Swapping side chains on a minibinder for a DUF5615 protein

The target is a DUF5615 domain-containing protein from Methanomicrobiales.

Target sequence: MKFLADENVPASVVRMLENAGVHIRSIGADTPGISDRDVMKYALEEERIILTFDKDFGELAIKDTICPVPGVILLRLPGMKPDQLAGFITQILTSRDDWDGHFSVIEKERIRMRPLPPP

Starting binder sequence: NKEEKEEEIKTMKEMIILQGKYVIRKAERNPGNPKLIQEYLNRFKQRVELYLEGIKKLEEELEKQ

Computed backbone of the complex, before any changes:
């Protein structure tokens, strides 16, 4: 399963996820300064689940009728250091294979998921 | 403004291509699931109609400028 981190996910966290075997690409490293819609286009073209800390971007990705996406994971993990964050995210992302087609909210104590309409 | 309208037209044209490719890939990976394929095709048809209508409106607005 492939992921696309938006620019708000720290580069150090993305690198730690990659080193842990997560198939993930960072927009911030590859194409800095791109628009939210361009991120969504890349996600669809590359068939990647978007990984973001940005609530407003996550809501846009659900509601935008122009640029549908394969899936979104919104991270709500305040106060975690990069090492803790990478370890926690790695465990969660690798524990399931049903991220595609969903808007998912990951919190410290729960995961909430709802289906998206297909792209 | 004119630049924003031109960018929106470009985006809608790109999305027709990207969604078409996505639907084709879903069909190729799920040959035994015609209900799933039909769902993706129906959504794609609806979106193409919306994109083409939006493009037409924006092109008409640009011609009047």
């Amino acid at each position: 399963m492939k992921f696309l981190a938006d620019e708000n996910v720290p580069a150090s966290v993305v690198r730690m996820l990659e080193n842990a075997g997560v198939h993930i690409r960072s927009i911030g490293a590859d194409t800095p300064g791109i628009s939210d819609r361009d991120v969504m286009k890349y996600a669809l073209e590359e068939e990647r689940i978007i990984l973001t800390f940005d609530k407003d971007f996550g809501e846009l990705a659900i509601k935008d009728t122009i640029c549908p996406v394969p899936g979104v994971i919104l991270l709500r993990l305040p106060g975690m250091k990069p090492d803790q964050l990478a370890g926690f995210i790695t465990q969660i992302l690798t524990s399931r294979d049903d991220w595609d087609g969903h808007f998912s909210v990951i919190e410290k104590e729960r995961i909430r998921m709802r289906p998206l309409p297909p792209p | 403004n004119k630049e924003e309208k031109e960018e929106e037209i470009k985006t809608m044209k790109e999305m027709i291509i990207l969604q078409g490719k996505y639907v084709i890939r879903k069909a190729e990976r799920n040959p035994g699931n015609p209900k799933l394929i039909q769902e993706y095709l129906n959504r794609f048809k609806q979106r193409v109609e919306l994109y083409l209508e939006g493009i037409k409106k924006l092109e008409e607005e640009l011609e009047k400028q």

None of these binders has been made or tested, and every structure and binding effect is computed rather than measured.

Real talk, is L18I bad news for predicted binding?

Result: No, good news: predicted binding rises sharply, and this variant becomes the incumbent, the design on which the next swap is made. In the binder's first helix, L18 rests against target K41 and E45. Isoleucine keeps both and also reaches target L44. Elsewhere, binder M15 gains contact with target K41, and binder R43 gains a hydrogen bond to the backbone of target P118. Isoleucine branches closer to the backbone than leucine, a shape that may fit this patch better.

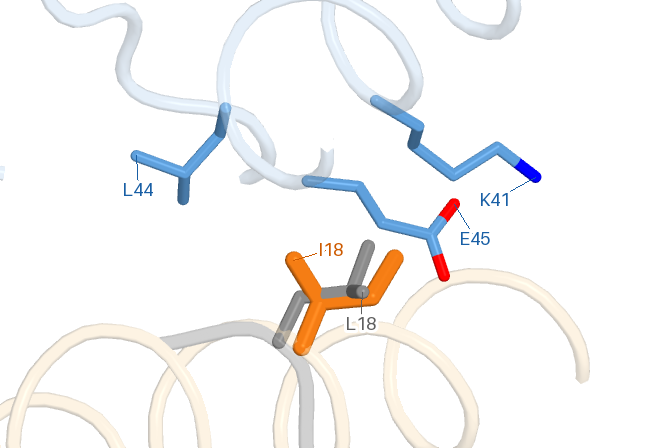
L18I beside target K41, L44 and E45, with the old side chain in gray, the new one in orange and target residues in blue. The close-ups each come from a single predicted structure, whose polar contacts are dashed; the text follows the consensus of the predictions, so the two can differ.

After R47Y, is the binder predicted to hold the target more or less avidly?

Result: Far less avidly, by the prediction, so the incumbent stays. From the second helix, binder R47 hydrogen-bonds to the backbone of target T65 and lies against P68 and P119. The tyrosine variant cannot be placed reliably, so its contacts are unknown. A stiff ring probably cannot reproduce arginine's flexible reach to the target's backbone.

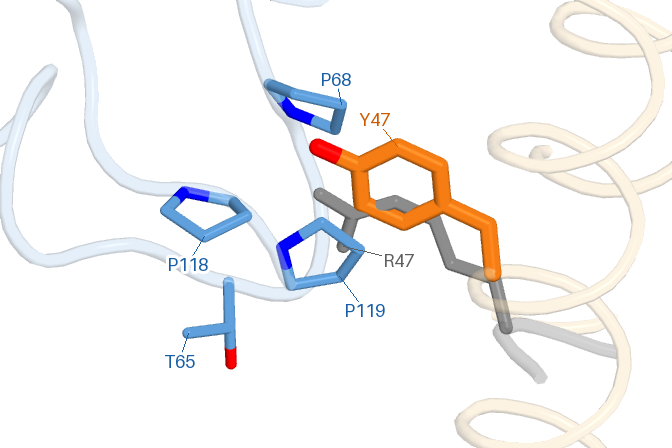
R47Y with target T65, P68, P118 and P119.

I would be grateful to learn whether the variant with Q19A, R25L and R29M is expected to keep, gain or lose binding.

Result: It is expected to keep it, and the swaps are not carried forward. All three lie in the first helix. A19 drops glutamine's contact with target L44. L25 only grazes target E45 and E47, giving up a backbone hydrogen bond to the former and a salt bridge to the latter, while M29 touches E47 without arginine's salt bridge. Binder M15 also loses target K41. New contacts may compensate, as binder K21 forms a salt bridge with target E45 and binder K26 settles against target E47.

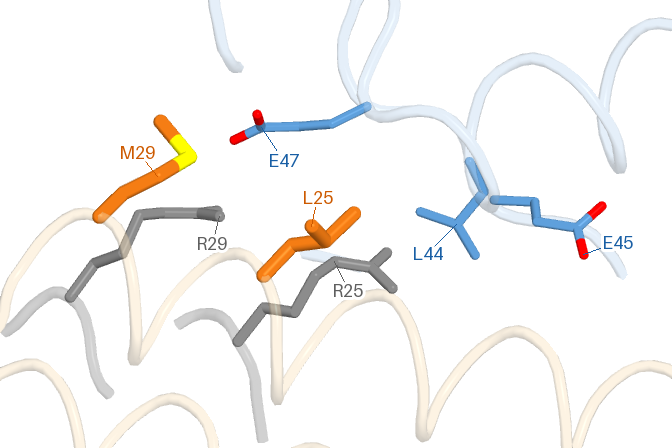
R25L and R29M with target L44, E45 and E47.

Would you kindly tell me whether the R43N variant is predicted to bind more tightly or more loosely than the incumbent?

Result: Neither; it is predicted to bind about as well, and R43 stays. This second-helix arginine leans on target P118 and hydrogen-bonds to its backbone. The shorter asparagine bonds to the backbone of target P119 instead, apparently a fair exchange.

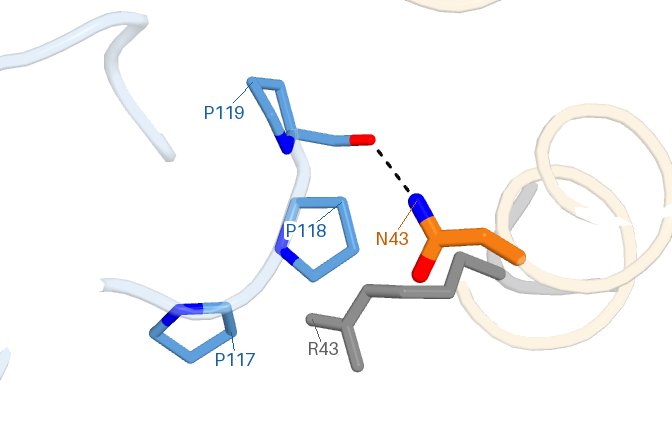
R43N with target P117, P118 and P119.

Is N33D an upgrade over the incumbent for predicted binding?

Result: No, it is a predicted sideways move, and it is not kept. Binder position 33 sits in a loop, where neither asparagine nor aspartate makes lasting contact with the target. That likely explains why the added negative charge matters so little.

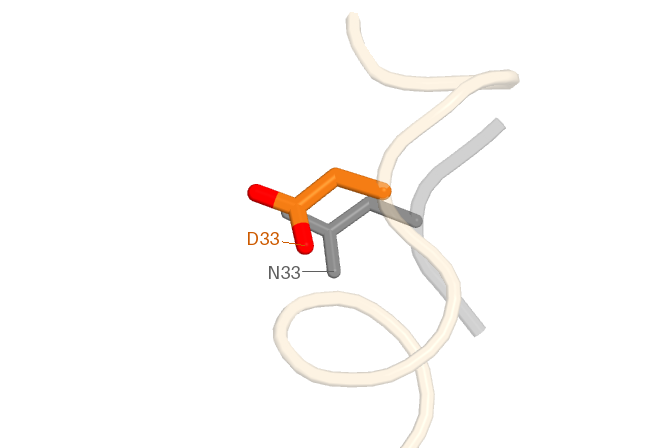
N33D, with no target residue near enough to be drawn.

Frankly, is E14Q bad news for modelled binding?

Result: No, it's neutral news: modelled binding holds level, and the incumbent keeps E14. This first-helix glutamate forms a salt bridge with target K41. Glutamine, similar in size but uncharged, hydrogen-bonds to the same lysine, which suggests that a polar partner is enough here.

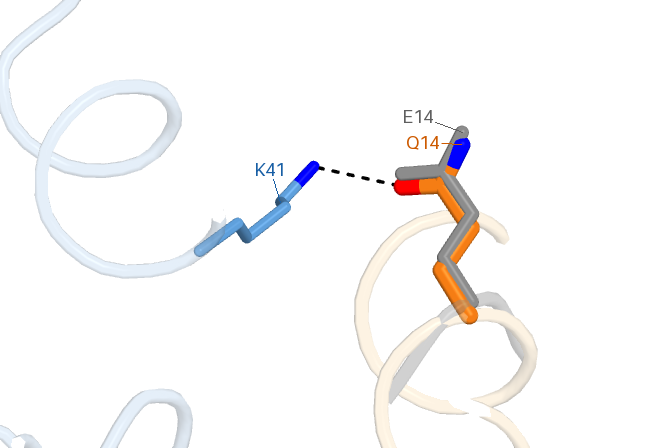
E14Q with target K41.

After M15D, should we expect the binder to bind more or less avidly?

Result: Much less avidly, the prediction says, and the swap is dropped. Binder M15, in the first helix, nestles against target K41, I66 and C67. No dependable bound arrangement emerges with aspartate. Although a lysine is nearby, a short, charged side chain is probably a poor cover for the nonpolar surface of I66 and C67.

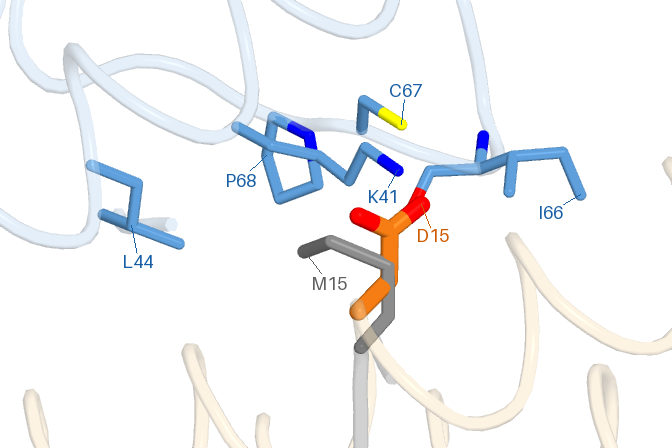
M15D, with the variant laid onto the earlier design's pose, beside target K41, L44, I66, C67 and P68.

May I ask whether the variant with M15L, Q19G and R43M is expected to keep, gain or lose binding?

Result: It is expected to gain binding, and it becomes the incumbent with all three swaps. Binder L15 still meets target I66 and C67 but no longer K41, and G19 gives up glutamine's contact with target L44. Binder M43 lies against target P118 without arginine's hydrogen bond, while binder R47 moves its hydrogen bond from the backbone of target T65 to that of P118. Methionine may suit the nonpolar proline ring, and glycine may allow a closer approach, but this variant alone cannot assign the credit.

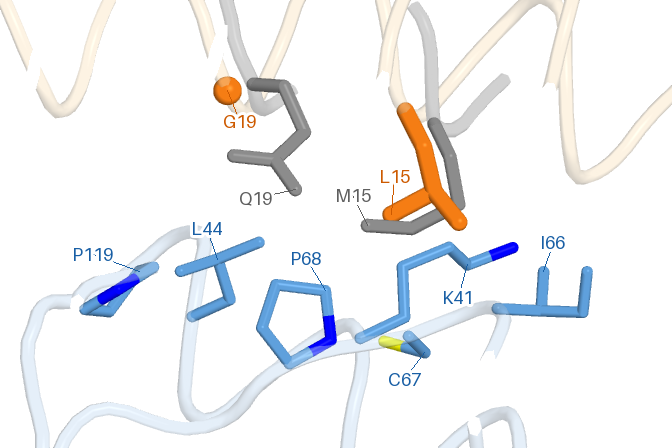
M15L and Q19G with target K41, L44, I66, C67, P68 and P119.

Would you be so kind as to say whether L15W is modelled to bind more tightly or more loosely than the incumbent?

Result: Far more loosely in the model, unfortunately, so L15 stays. The binder's leucine fits against target I66 and C67, whereas the tryptophan variant has no trustworthy placement. Tryptophan is also hydrophobic, so its bulky double ring is the likely problem.

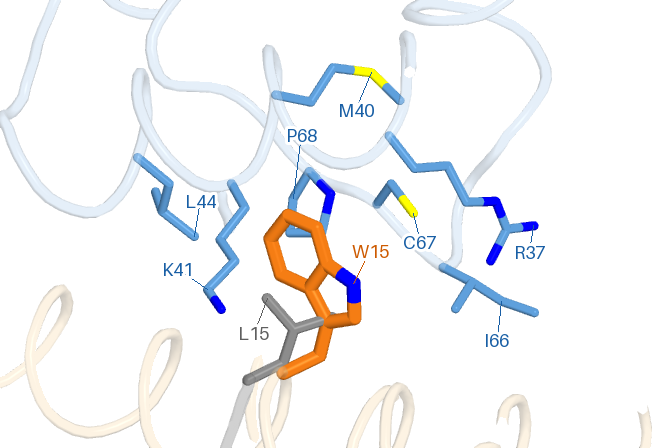
L15W with target R37, M40, K41, L44, I66, C67 and P68.

For computed binding, is G19H an upgrade over the incumbent?

Result: No, it is a steep computed downgrade, and glycine remains. Binder G19 makes no persistent target contact, and the histidine variant cannot be positioned with confidence. Glutamine and alanine are both accommodated in earlier designs, so glycine is not the only option. A rigid ring may simply lack room near target L44 and P68.

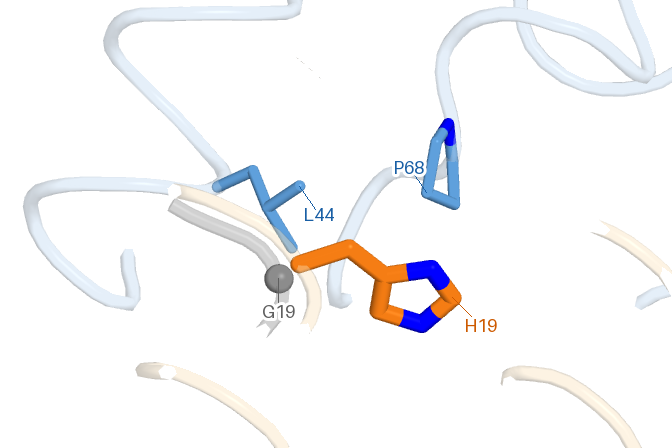
G19H with target L44 and P68.

Real talk, does Y40V spell bad news for predicted binding?

Result: Yes, predicted binding suffers badly, and the incumbent stands. In the second helix, binder Y40 lies against target P118 and P119, and aromatic rings generally pair well with prolines. The valine variant yields no reliable complex. Valine is probably too short to cover these prolines, and it is also a mediocre helix former.

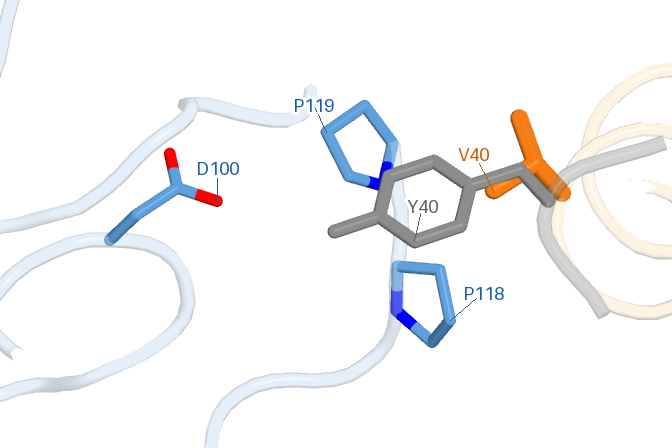
Y40V with target D100, P118 and P119.

After Y40K, is the binder expected to grip the target more or less avidly?

Result: Far less avidly, as predicted binding goes, so Y40 stays. The tyrosine's contacts with target P118 and P119 give way to an uncertain arrangement. Lysine is long and could in principle pair with target D100, but length and charge do not seem to replace a flat ring.

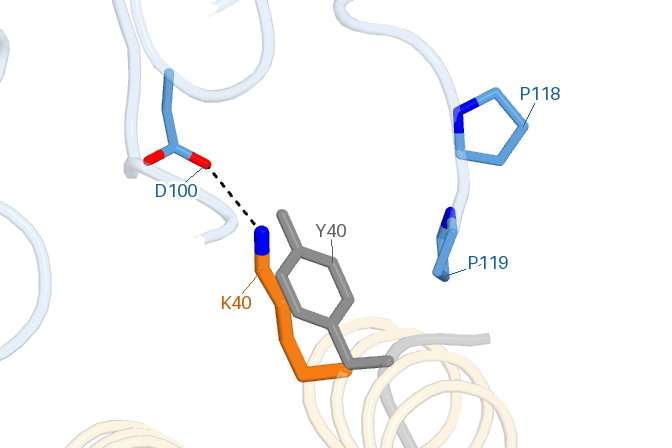
Y40K with target D100, P118 and P119.

I would be glad to know whether the variant combining G19H, R47Y and Y51M is expected to keep, gain or lose binding.

Result: It is expected to lose a great deal, and it is set aside. In the incumbent, G19 has no stable partner, while R47 touches target P68 and P119 and bonds to the backbone of P118. Binder Y51, in the second helix, rests on target I66 and hydrogen-bonds to its backbone. The variant's contacts cannot be assigned. G19H and R47Y are each damaging alone, so the effect of Y51M remains unknown.

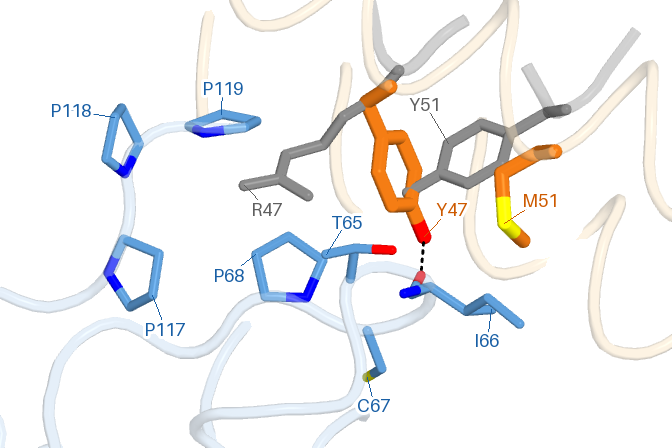
R47Y and Y51M with target T65, I66, C67, P68, P117, P118 and P119.

Could you please tell me whether the variant with I24G, Y40K and L50Q is predicted to bind more tightly or more loosely than the incumbent?

Result: Much more loosely, by the prediction, and none of the swaps is kept. No credible placement is found. Binder I24, in the first helix, and L50, in the second, have no sustained target contact, though replacing them could weaken the binder's own fold. Y40K removes the ring that meets target P118 and P119, and its showing alone suggests it could account for the loss.

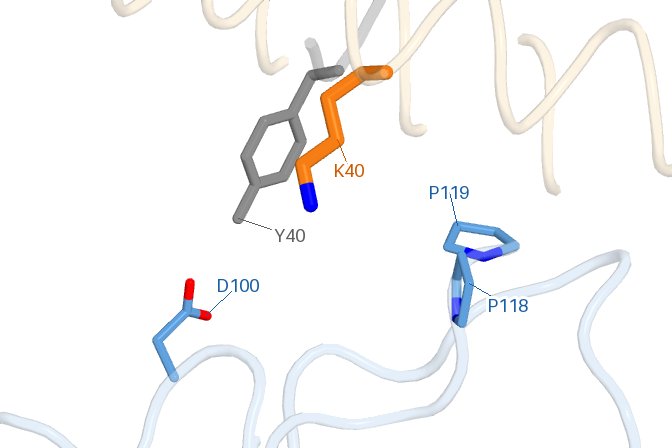
Y40K with target D100, P118 and P119.

Is L15M a predicted upgrade over the incumbent for binding?

Result: Yes, it is a predicted upgrade, and this variant becomes the incumbent. The restored methionine keeps leucine's contacts with target I66 and C67 and regains K41, plausibly through its longer, flexible chain. This implies that the earlier gain from M15L, Q19G and R43M comes from Q19G, R43M or both, in spite of the leucine.

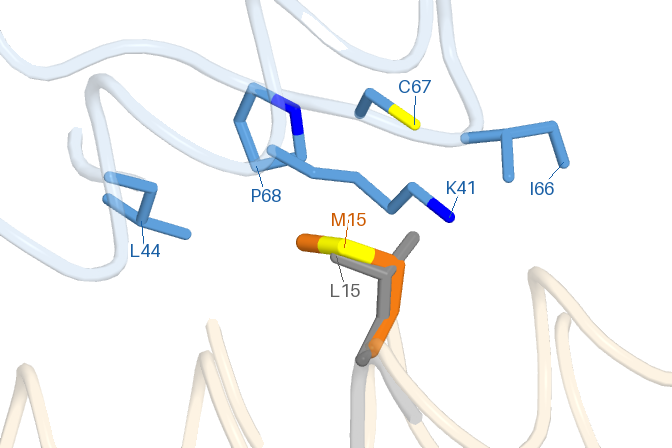
L15M with target K41, L44, I66, C67 and P68.

Honestly, is Y40F bad news for computed binding?

Result: No, the news is neutral: computed binding is about the same, and the incumbent keeps Y40. Phenylalanine covers target P118 and P119 as tyrosine does. Set beside the valine and lysine variants, this suggests that the ring matters and the hydroxyl is dispensable.

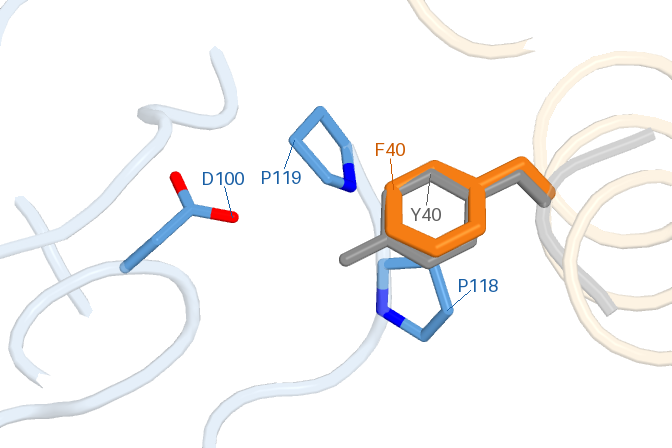
Y40F with target D100, P118 and P119.

The best design overall is the incumbent left by L15M. It differs from the start by L18I, Q19G and R43M, is predicted to bind far better, and has a confidently modelled interface.

Final binder sequence: NKEEKEEEIKTMKEMIIIGGKYVIRKAERNPGNPKLIQEYLNMFKQRVELYLEGIKKLEEELEKQ

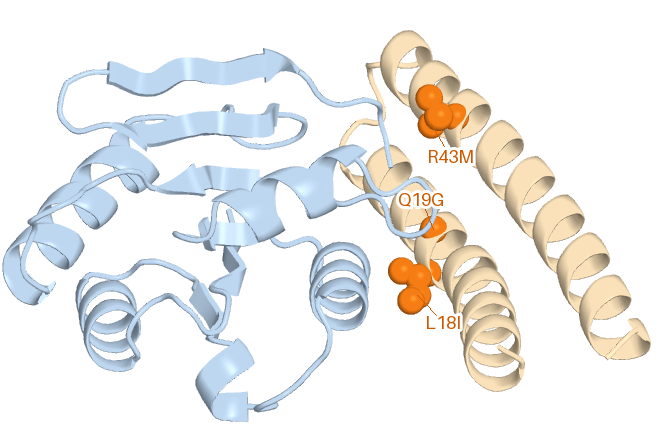
The whole final complex, with the target in pale blue, the binder in pale orange and the side chains that differ from the start as orange spheres.

So what does this target want from a binder? On the first helix, the predictions favor nonpolar side chains of the proper shape: methionine at 15 against target K41, I66 and C67, and isoleucine at 18 against target L44 and E45. On the second, they favor an aromatic ring at 40 over target P118 and P119, and arginine at 47 reaching target P68, P119 and the backbone of P118. Glycine at 19 and methionine at 43 are favored as a pair, with their separate shares unresolved. Binder M12 and Y51 also meet target I66, though neither is varied alone.

The polar contacts look more forgiving. Binder position 14 can meet target K41 with or without a charge, and the salt bridges from binder R25 and R29 to target E47 appear replaceable when other contacts form. Those from binder E8 to target R37 and binder K26 to target D100 go unprobed. The predictions argue against aspartate or tryptophan at 15, histidine at 19, valine or lysine at 40, and tyrosine at 47.